User: The target is bacterioferritin, with this sequence: MKGDAKVIEFLNAALRSELTAISQYWVHFRLQEDWGLAKMAKKSREESIEEMGHADKIIARILFLEGHPNLQKLDPLRIGEGPRETLECDLAGEHDALKLYREARDYCAEVGDIVSKNIFESLITDEEGHVDFLETQISLYDRLGPQGFALLNAAPMDAAE
The starting design is a 63-residue minibinder: SRRRRRLRRLRELAQEFVEENADEFEAALKNPGNRYAAIADFAGQQADVLLKALEDDDDDDDD

Predicted starting complex, target first:
Amino acid sequence: MKGDAKVIEFLNAALRSELTAISQYWVHFRLQEDWGLAKMAKKSREESIEEMGHADKIIARILFLEGHPNLQKLDPLRIGEGPRETLECDLAGEHDALKLYREARDYCAEVGDIVSKNIFESLITDEEGHVDFLETQISLYDRLGPQGFALLNAAPMDAAE
Amino acid sequence: SRRRRRLRRLRELAQEFVEENADEFEAALKNPGNRYAAIADFAGQQADVLLKALEDDDDDDDD
């Protein structure tokens, strides 16, 4: 089925965003694990895996619309150098993704591509959950301070499960 | 500025990895049975490159 050209452009922009997020969350997972923040690290790993599922959905839709997935470029990475900064970097990426996905969703609705619109709405739902989680963690960090936040997340034995 | 230079280096390495591996990755994505695994492998390998670059930066090597 041939898709709208701009819908395919939006799907490819979303793919680029998701591949960037996958990499960013995975790097943050490994850094947080190295810092001994096992609970925090587990969550970042799970987020990276969720974004892999998003990328899979987007690629499948591009191919169904007879488009070509463009995998040659990433968006700029945001890598934090401490626990709070990794949350800030991830939150900034989520806001960028939400802005793009809302614009893409509105265009899909305008041209009558309902299936692509529903995909972007599903992505928006997931990313709003990520924003809420990240904002909550930043708030907890600021209320507990670095030592309290580290105690909350330092559970190496839990990471084995 | 050191922080900004470090981020620029990571972004350059990430982009270089994508360019060097894109053809193999795109070929793997055409197989729907392997698509998710191909995404996970690509991301894991890219992360390993970036983490190695962070480790090398800690060695105080100039250039």
């Amino acid at each position: 089925m041939k898709g709208d050209a701009k819908v395919i452009e939006f799907l490819n922009a979303a793919l680029r965003s998701e591949l960037t997020a996958i990499s960013q969350y995975w790097v943050h997972f490994r850094l947080q694990e190295d810092w001994g923040l096992a609970k925090m690290a587990k969550k970042s790993r799970e987020e990276s895996i969720e974004e892999m599922g998003h990328a899979d959905k987007i690629i499948a839709r591009i191919l169904f619309l007879e488009g070509h997935p463009n995998l040659q470029k990433l968006d700029p990475l945001r890598i934090g150098e401490g626990p709070r900064e990794t949350l800030e970097c991830d939150l900034a990426g989520e806001h960028d993704a939400l802005k793009l996905y809302r614009e893409a969703r509105d265009y899909c609705a305008e041209v009558g591509d309902i299936v692509s619109k529903n995909i972007f709405e599903s992505l928006i739902t997931d990313e709003e959950g990520h924003v809420d989680f990240l904002e909550t963690q930043i708030s907890l960090y600021d209320r507990l301070g670095p030592q309290g936040f580290a105690l909350l997340n330092a559970a190496p034995m839990d990471a084995a499960e | 500025s050191r922080r900004r230079r470090r981020l620029r280096r990571l972004r350059e390495l990430a982009q270089e990895f994508v360019e060097e591996n894109a053809d193999e990755f795109e070929a793997a994505l055409k197989n729907p049975g392997n698509r998710y695994a191909a995404i996970a492998d690509f991301a894991g390998q890219q992360a390993d490159v970036l983490l190695k670059a962070l480790e090398d930066d800690d060695d105080d090597d100039d250039d």
How does it sit?

Reply: Two binder helices lie against the target. The first mostly follows the target's loop from L71 to E81. The second crosses the target's helices, meeting W26, V27, M52 and I59, with salt bridges to R30 and D56. Every structure and effect on binding described here is computed, not measured.

User: Explain briefly how R35K changes predicted binding.

Reply: It erodes it. The binder's R35, in helix 2, lies against the target's I59 and forms a salt bridge with D56. With lysine, the model cannot place the binder reliably, which suggests that positive charge alone is not enough. The starting design remains the parent, the best design so far.

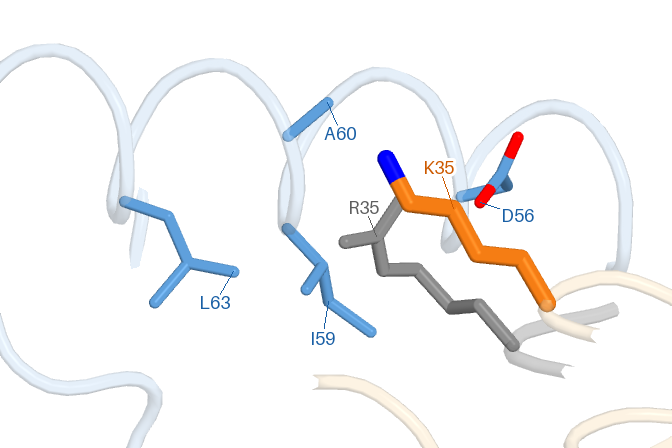
R35K beside the target's D56 and I59, with the old side chain gray, the new one orange and target residues blue. Only one of the repeated predictions is pictured each time, with dashes for its possible hydrogen bonds; the description keeps to bonds found in a majority of the models.

User: Frankly, is F25Q bad news for binding?

Reply: Yes, predicted binding suffers. The binder's F25, in helix 1, rests on the target's L19 and L71. Polar glutamine probably suits those leucines poorly, though the variant's placement is too uncertain to tell.

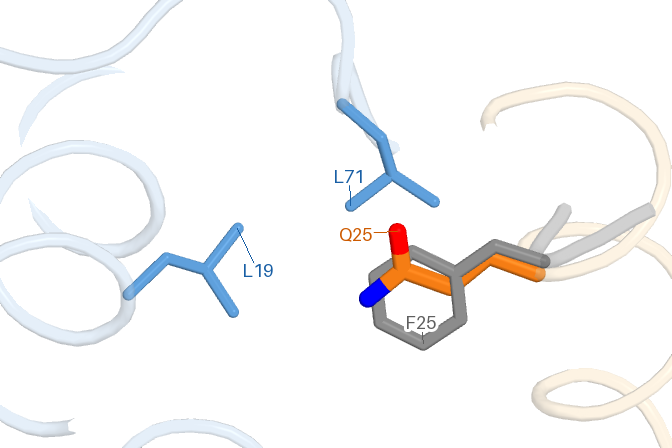
F25Q with the target's L19 and L71.

User: Does R11N bring stronger binding than the parent's?

Reply: Yes, stronger binding is predicted, and this variant becomes the parent. In helix 1, both arginine and asparagine touch the target's P76 and L77 and hydrogen-bond to the L77 backbone. The unchanged contacts don't explain the gain.

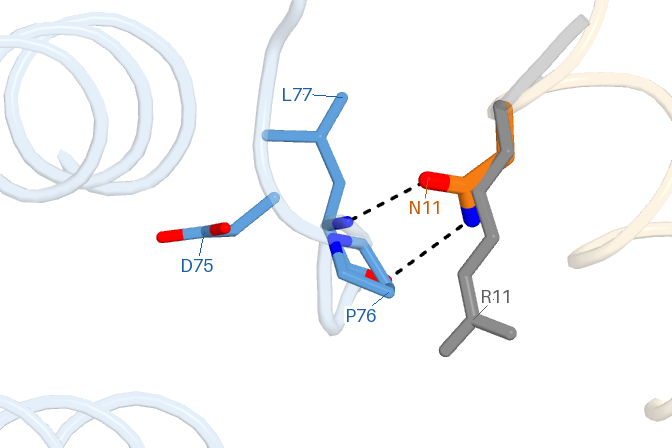
R11N with the target's D75, P76 and L77.

User: Would R3H/L7Y/R35K make the binder worse or better?

Reply: Far worse, by prediction. In the parent, R3 pairs with the target's E85, L7 touches I79, and R35 pairs with D56. The variant has no dependable bound arrangement. R35K hurts the starting design by itself, but the blame here can't be apportioned.

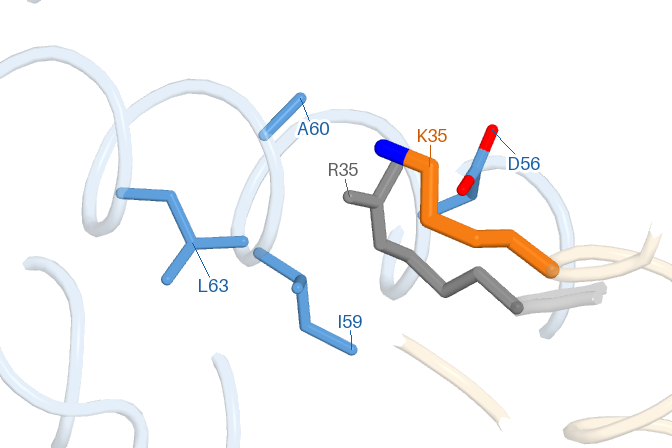
R35K, from this combination, near the target's D56 and I59.

User: How does L10R/D23Y/L51D change binding?

Reply: It sharply erodes predicted binding. The binder's L10 meets the target's I79, D23 only grazes Q72, and L51 lies against R30 and L31. Charges replacing leucines could disrupt these contacts, but the binder's position becomes unclear and no edit is isolated.

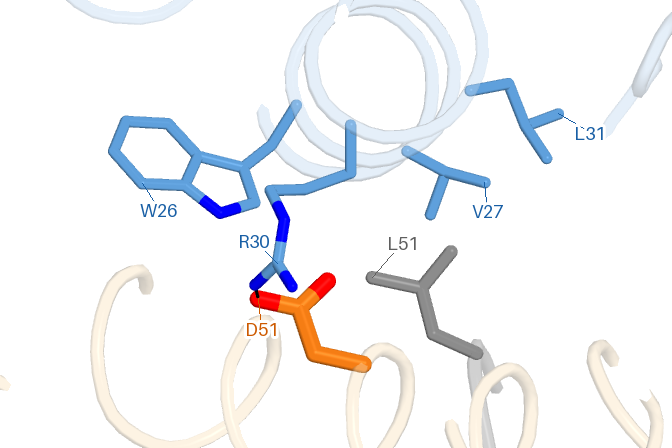
L51D with the target's W26, R30 and L31.

User: Is A38G bad news?

Reply: No, the prediction is about neutral, and the parent stays. Position 38, in the binder's second helix, has no lasting target contact as either alanine or glycine.

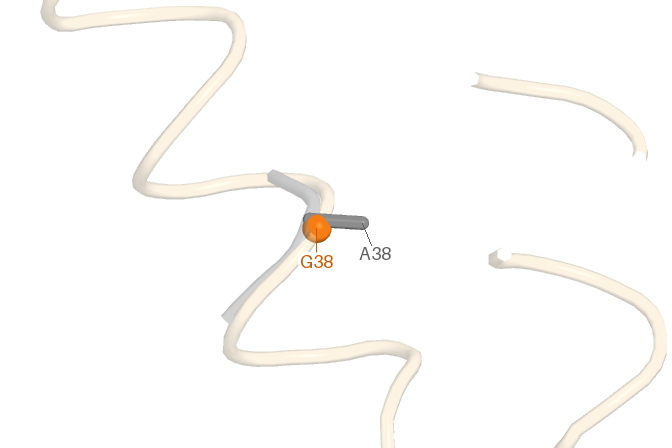
A38G, with no target residue close enough to draw.

User: Does N11S strengthen binding?

Reply: No, predicted binding weakens. Serine keeps the hydrogen bond to the target's L77 backbone but no longer nestles against P76 and L77, probably because it is too short. The binder's L50 picks up L77, evidently without making up the loss.

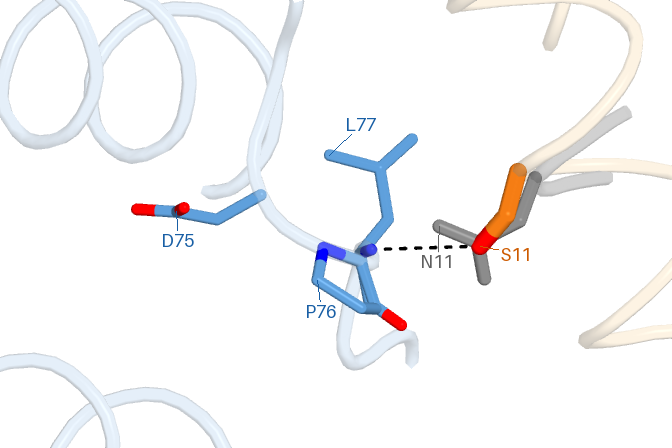
N11S with the target's P76 and L77.

User: Would N11D be worse or better?

Reply: Worse, in the model. Aspartate retains the backbone hydrogen bond and touches the target's P76, but stops leaning on L77, which the binder's A14 now meets. Its negative charge may also be unwelcome near the target's D75.

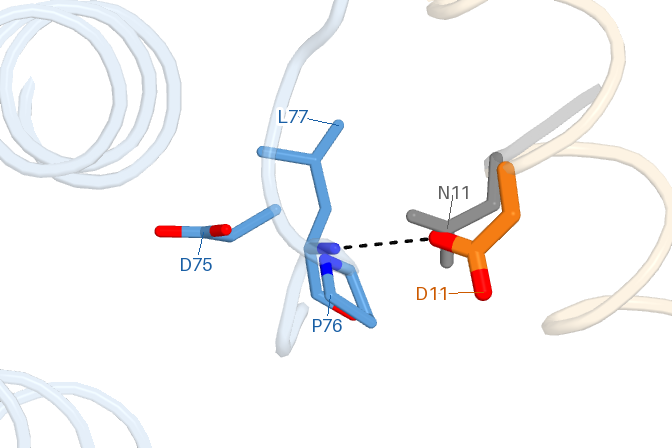
N11D with the target's D75, P76 and L77.

User: What does R3H alone do to binding?

Reply: It leaves predicted binding about as is, so it isn't kept. Near the start of helix 1, histidine trades arginine's salt bridge with the target's E85 for hydrogen bonds to E81 and E85. The binder's L51 also gains V27. A polar partner seems sufficient for these glutamates.

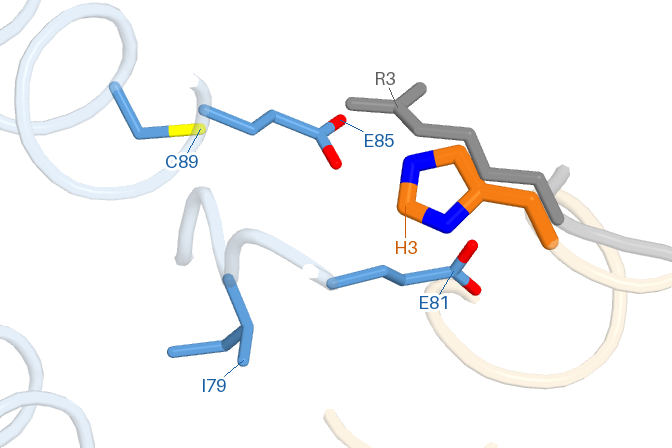
R3H with the target's E81 and E85.

User: Does A22N spell trouble?

Reply: No, the expected effect is roughly neutral. The binder's A22 sits against the target's Q72, whereas asparagine only brushes L71 and Q72. The binder's L51 again reaches V27, but there is no clear benefit, and the parent stays.

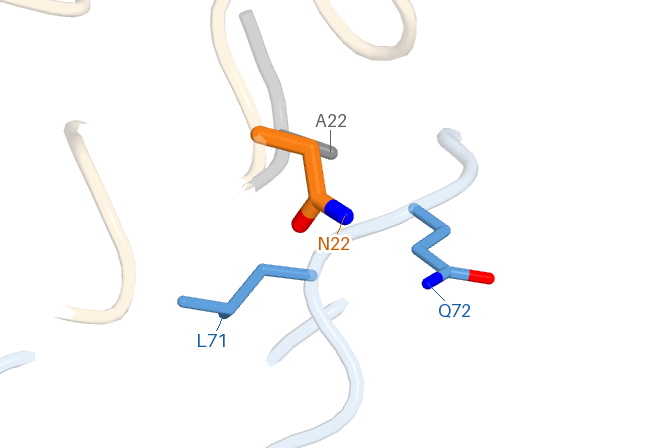
A22N with the target's L71 and Q72.

User: Does R35K on its own improve on the present parent?

Reply: No, computed binding weakens. Lysine still touches the target's I59 but loses arginine's contact and salt bridge with D56. Arginine's longer reach and broad charged tip probably suit that aspartate better.

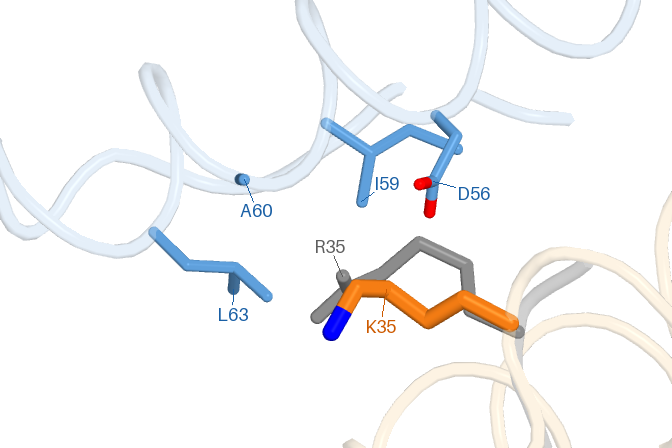
R35K with the target's D56 and I59.

User: Would L50Y hurt or help?

Reply: Neither to any clear degree, by prediction, so it isn't kept. In helix 2, tyrosine retains leucine's contact with the target's V27 and extends to L77 and I79. Further contacts form with Q72, L74 and I22, while the binder's L7 loses I79. Touching more of the target does not guarantee a gain.

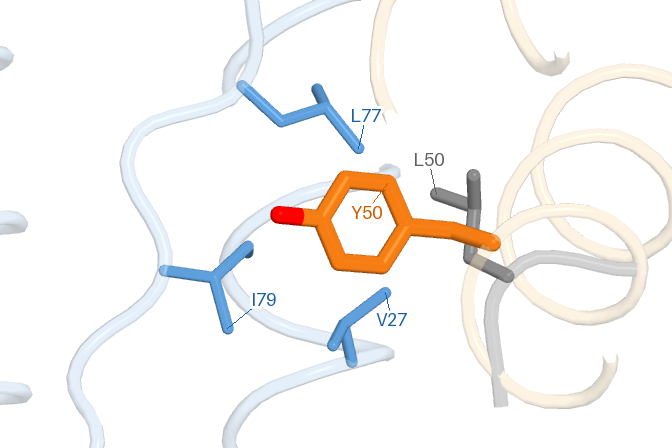
L50Y with the target's V27, L77 and I79.

User: Explain how L10N changes binding.

Reply: Predicted binding falls steeply. The binder's L10 rests against the target's I79, and with asparagine no trustworthy complex emerges. Together with the variant containing L10R, this suggests a need for a hydrophobic side chain, whether to cover I79 or to support the binder's fold.

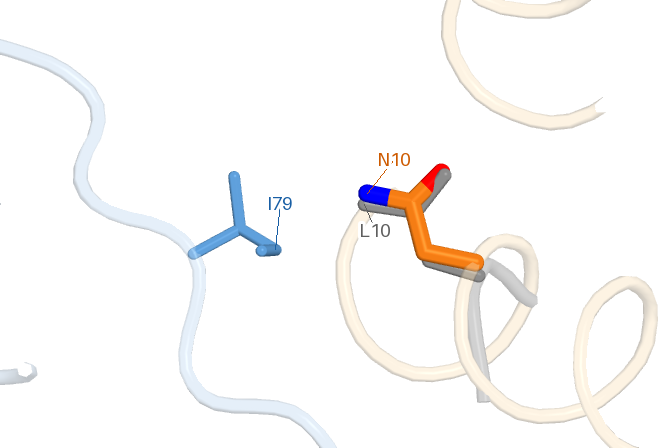
L10N with the target's I79.

User: Honestly, is A22Q/F25V/A47Q bad news?

Reply: Yes, predicted binding suffers greatly. The parent's A22, F25 and A47 touch the target's Q72, L71 and W26, respectively. The variant's placement is unresolved, so the loss can't be traced to any one edit.

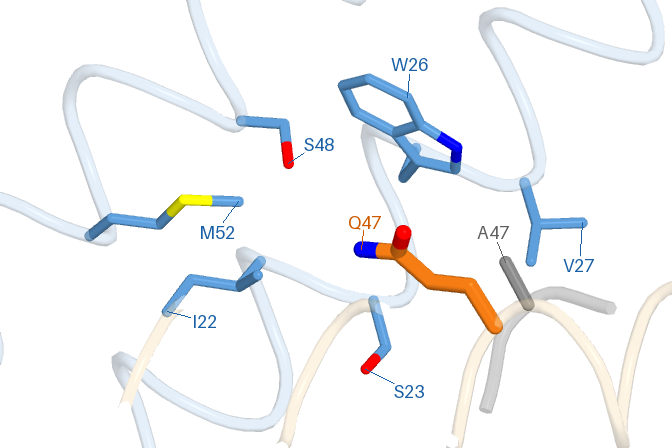
A47Q with the target's I22, W26 and M52.

User: Does Y36L bring stronger binding?

Reply: Yes, far stronger binding is predicted, making this the new parent. In helix 2, Y36 touches the target's M52 and G53 and hydrogen-bonds to the I49 backbone. Leucine gives up that bond and lies against M52 and D56. A smaller nonpolar side chain may seat more comfortably on this target helix.

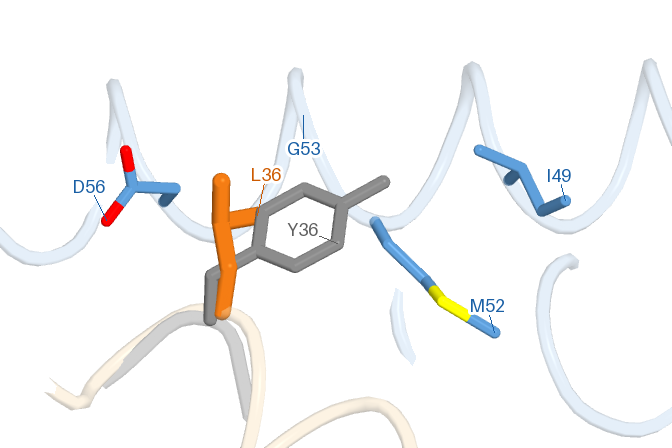
Y36L with the target's I49, M52, G53 and D56.

User: Would A47F make things worse or better?

Reply: Far worse, in the model. Alanine touches the target's W26, and phenylalanine adds I22 and M52. Elsewhere the binder gains contacts with H68 and A60, but its F25 leaves L19, L29 leaves L71, and E26 loses a hydrogen bond to Q72. The ring may nudge helix 1 out of its fit.

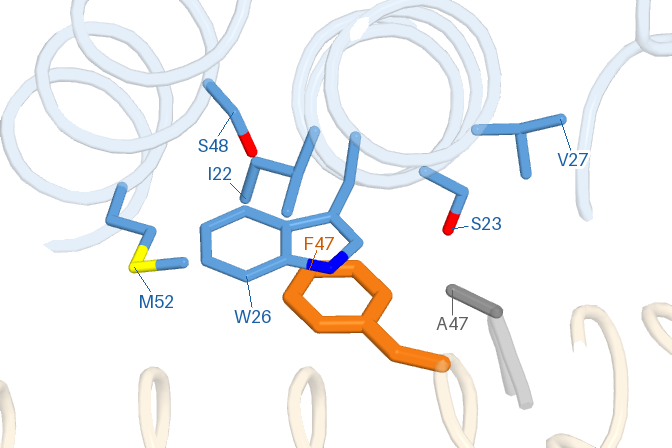
A47F with the target's I22, W26 and M52.

User: How does N11V affect binding?

Reply: It greatly erodes predicted binding. Valine touches the target's P76, but its side chain cannot hydrogen-bond to the L77 backbone, and contact with L77 passes to the binder's A14. Every replacement for N11 stops resting on L77, and valine also loses the bond, which may explain its larger penalty.

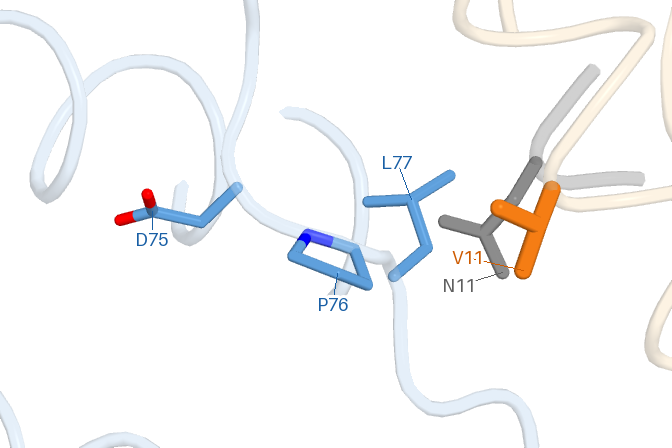
N11V with the target's P76 and L77.

User: Is V18H/A47F/L51D bad news?

Reply: No, good news: predicted binding rises, and this becomes the parent. In helix 1, V18 touches the target's Q72 and L74. Histidine keeps L74, reaches L19 and hydrogen-bonds to the L71 backbone. The binder's F47 meets I22, W26 and M52. At binder position 51, aspartate exchanges leucine's nonpolar contacts with R30 and L31 for a salt bridge to R30 and a hydrogen bond to W26.

The binder's F25 loses L19, A40 loses M52, and D48 loses its bridge to R30, so H18 and D51 may be taking over existing roles. Since A47F alone is strongly unfavorable, context matters, and the gain belongs to the combination.

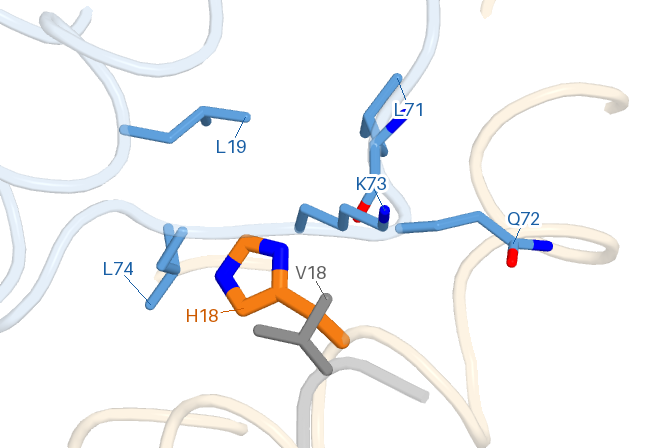
V18H with the target's L19, L71, Q72 and L74.

User: Does D51N strengthen binding further?

Reply: No, predicted binding weakens. Asparagine hydrogen-bonds to the target's W26 and R30 but cannot form aspartate's salt bridge. Elsewhere, the bridge to the target's E81 passes from the binder's R6 to R3. With the side chains so similar in shape, the lost charge is the likely cause.

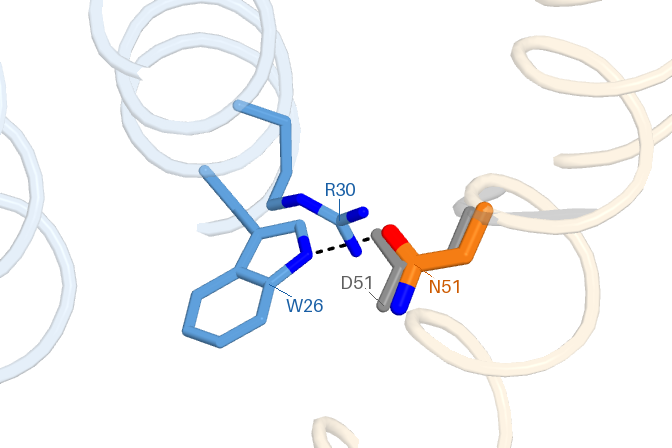
D51N with the target's W26 and R30.

User: Which design is best overall?

Reply: The one carrying R11N/V18H/Y36L/A47F/L51D, with a confidently modelled interface and far better predicted binding than the start: SRRRRRLRRLNELAQEFHEENADEFEAALKNPGNRLAAIADFAGQQFDVLDKALEDDDDDDDD

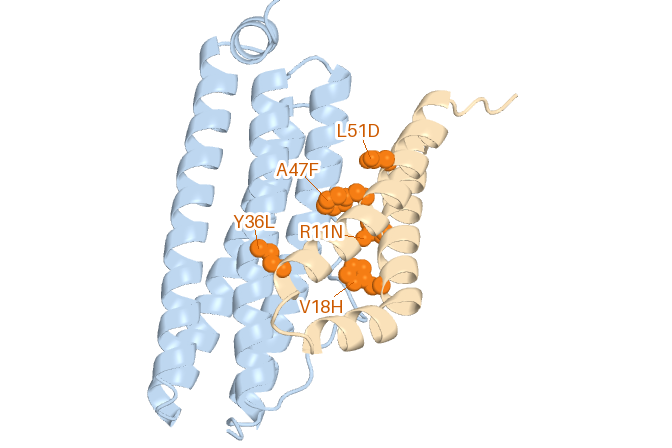
The final complex, with the target pale blue, the binder pale orange and side chains that differ from the start as orange spheres.

User: What does this target want from a binder?

Reply: Along the target's loop, the predictions favor asparagine at binder position 11, both resting on P76 and L77 and bonding to the backbone. The binder's Q15 and H18 add backbone hydrogen bonds nearby.

Across the target's helices, they favor arginine at binder position 35 for D56, leucine at 36 against M52, and a negative charge at 51 for R30. The binder's I39 also covers M52 and I59, though it is untested. F47 is favored only in the company of H18 and D51.

Binder positions 3, 22, 38 and 50 tolerate the single edits tried. The predictions argue against lysine at 35, against serine, aspartate or valine at 11, and against added bulk at 47 on its own. They also disfavor polar replacements for L10 and F25, even though neither keeps a steady target contact in the final model.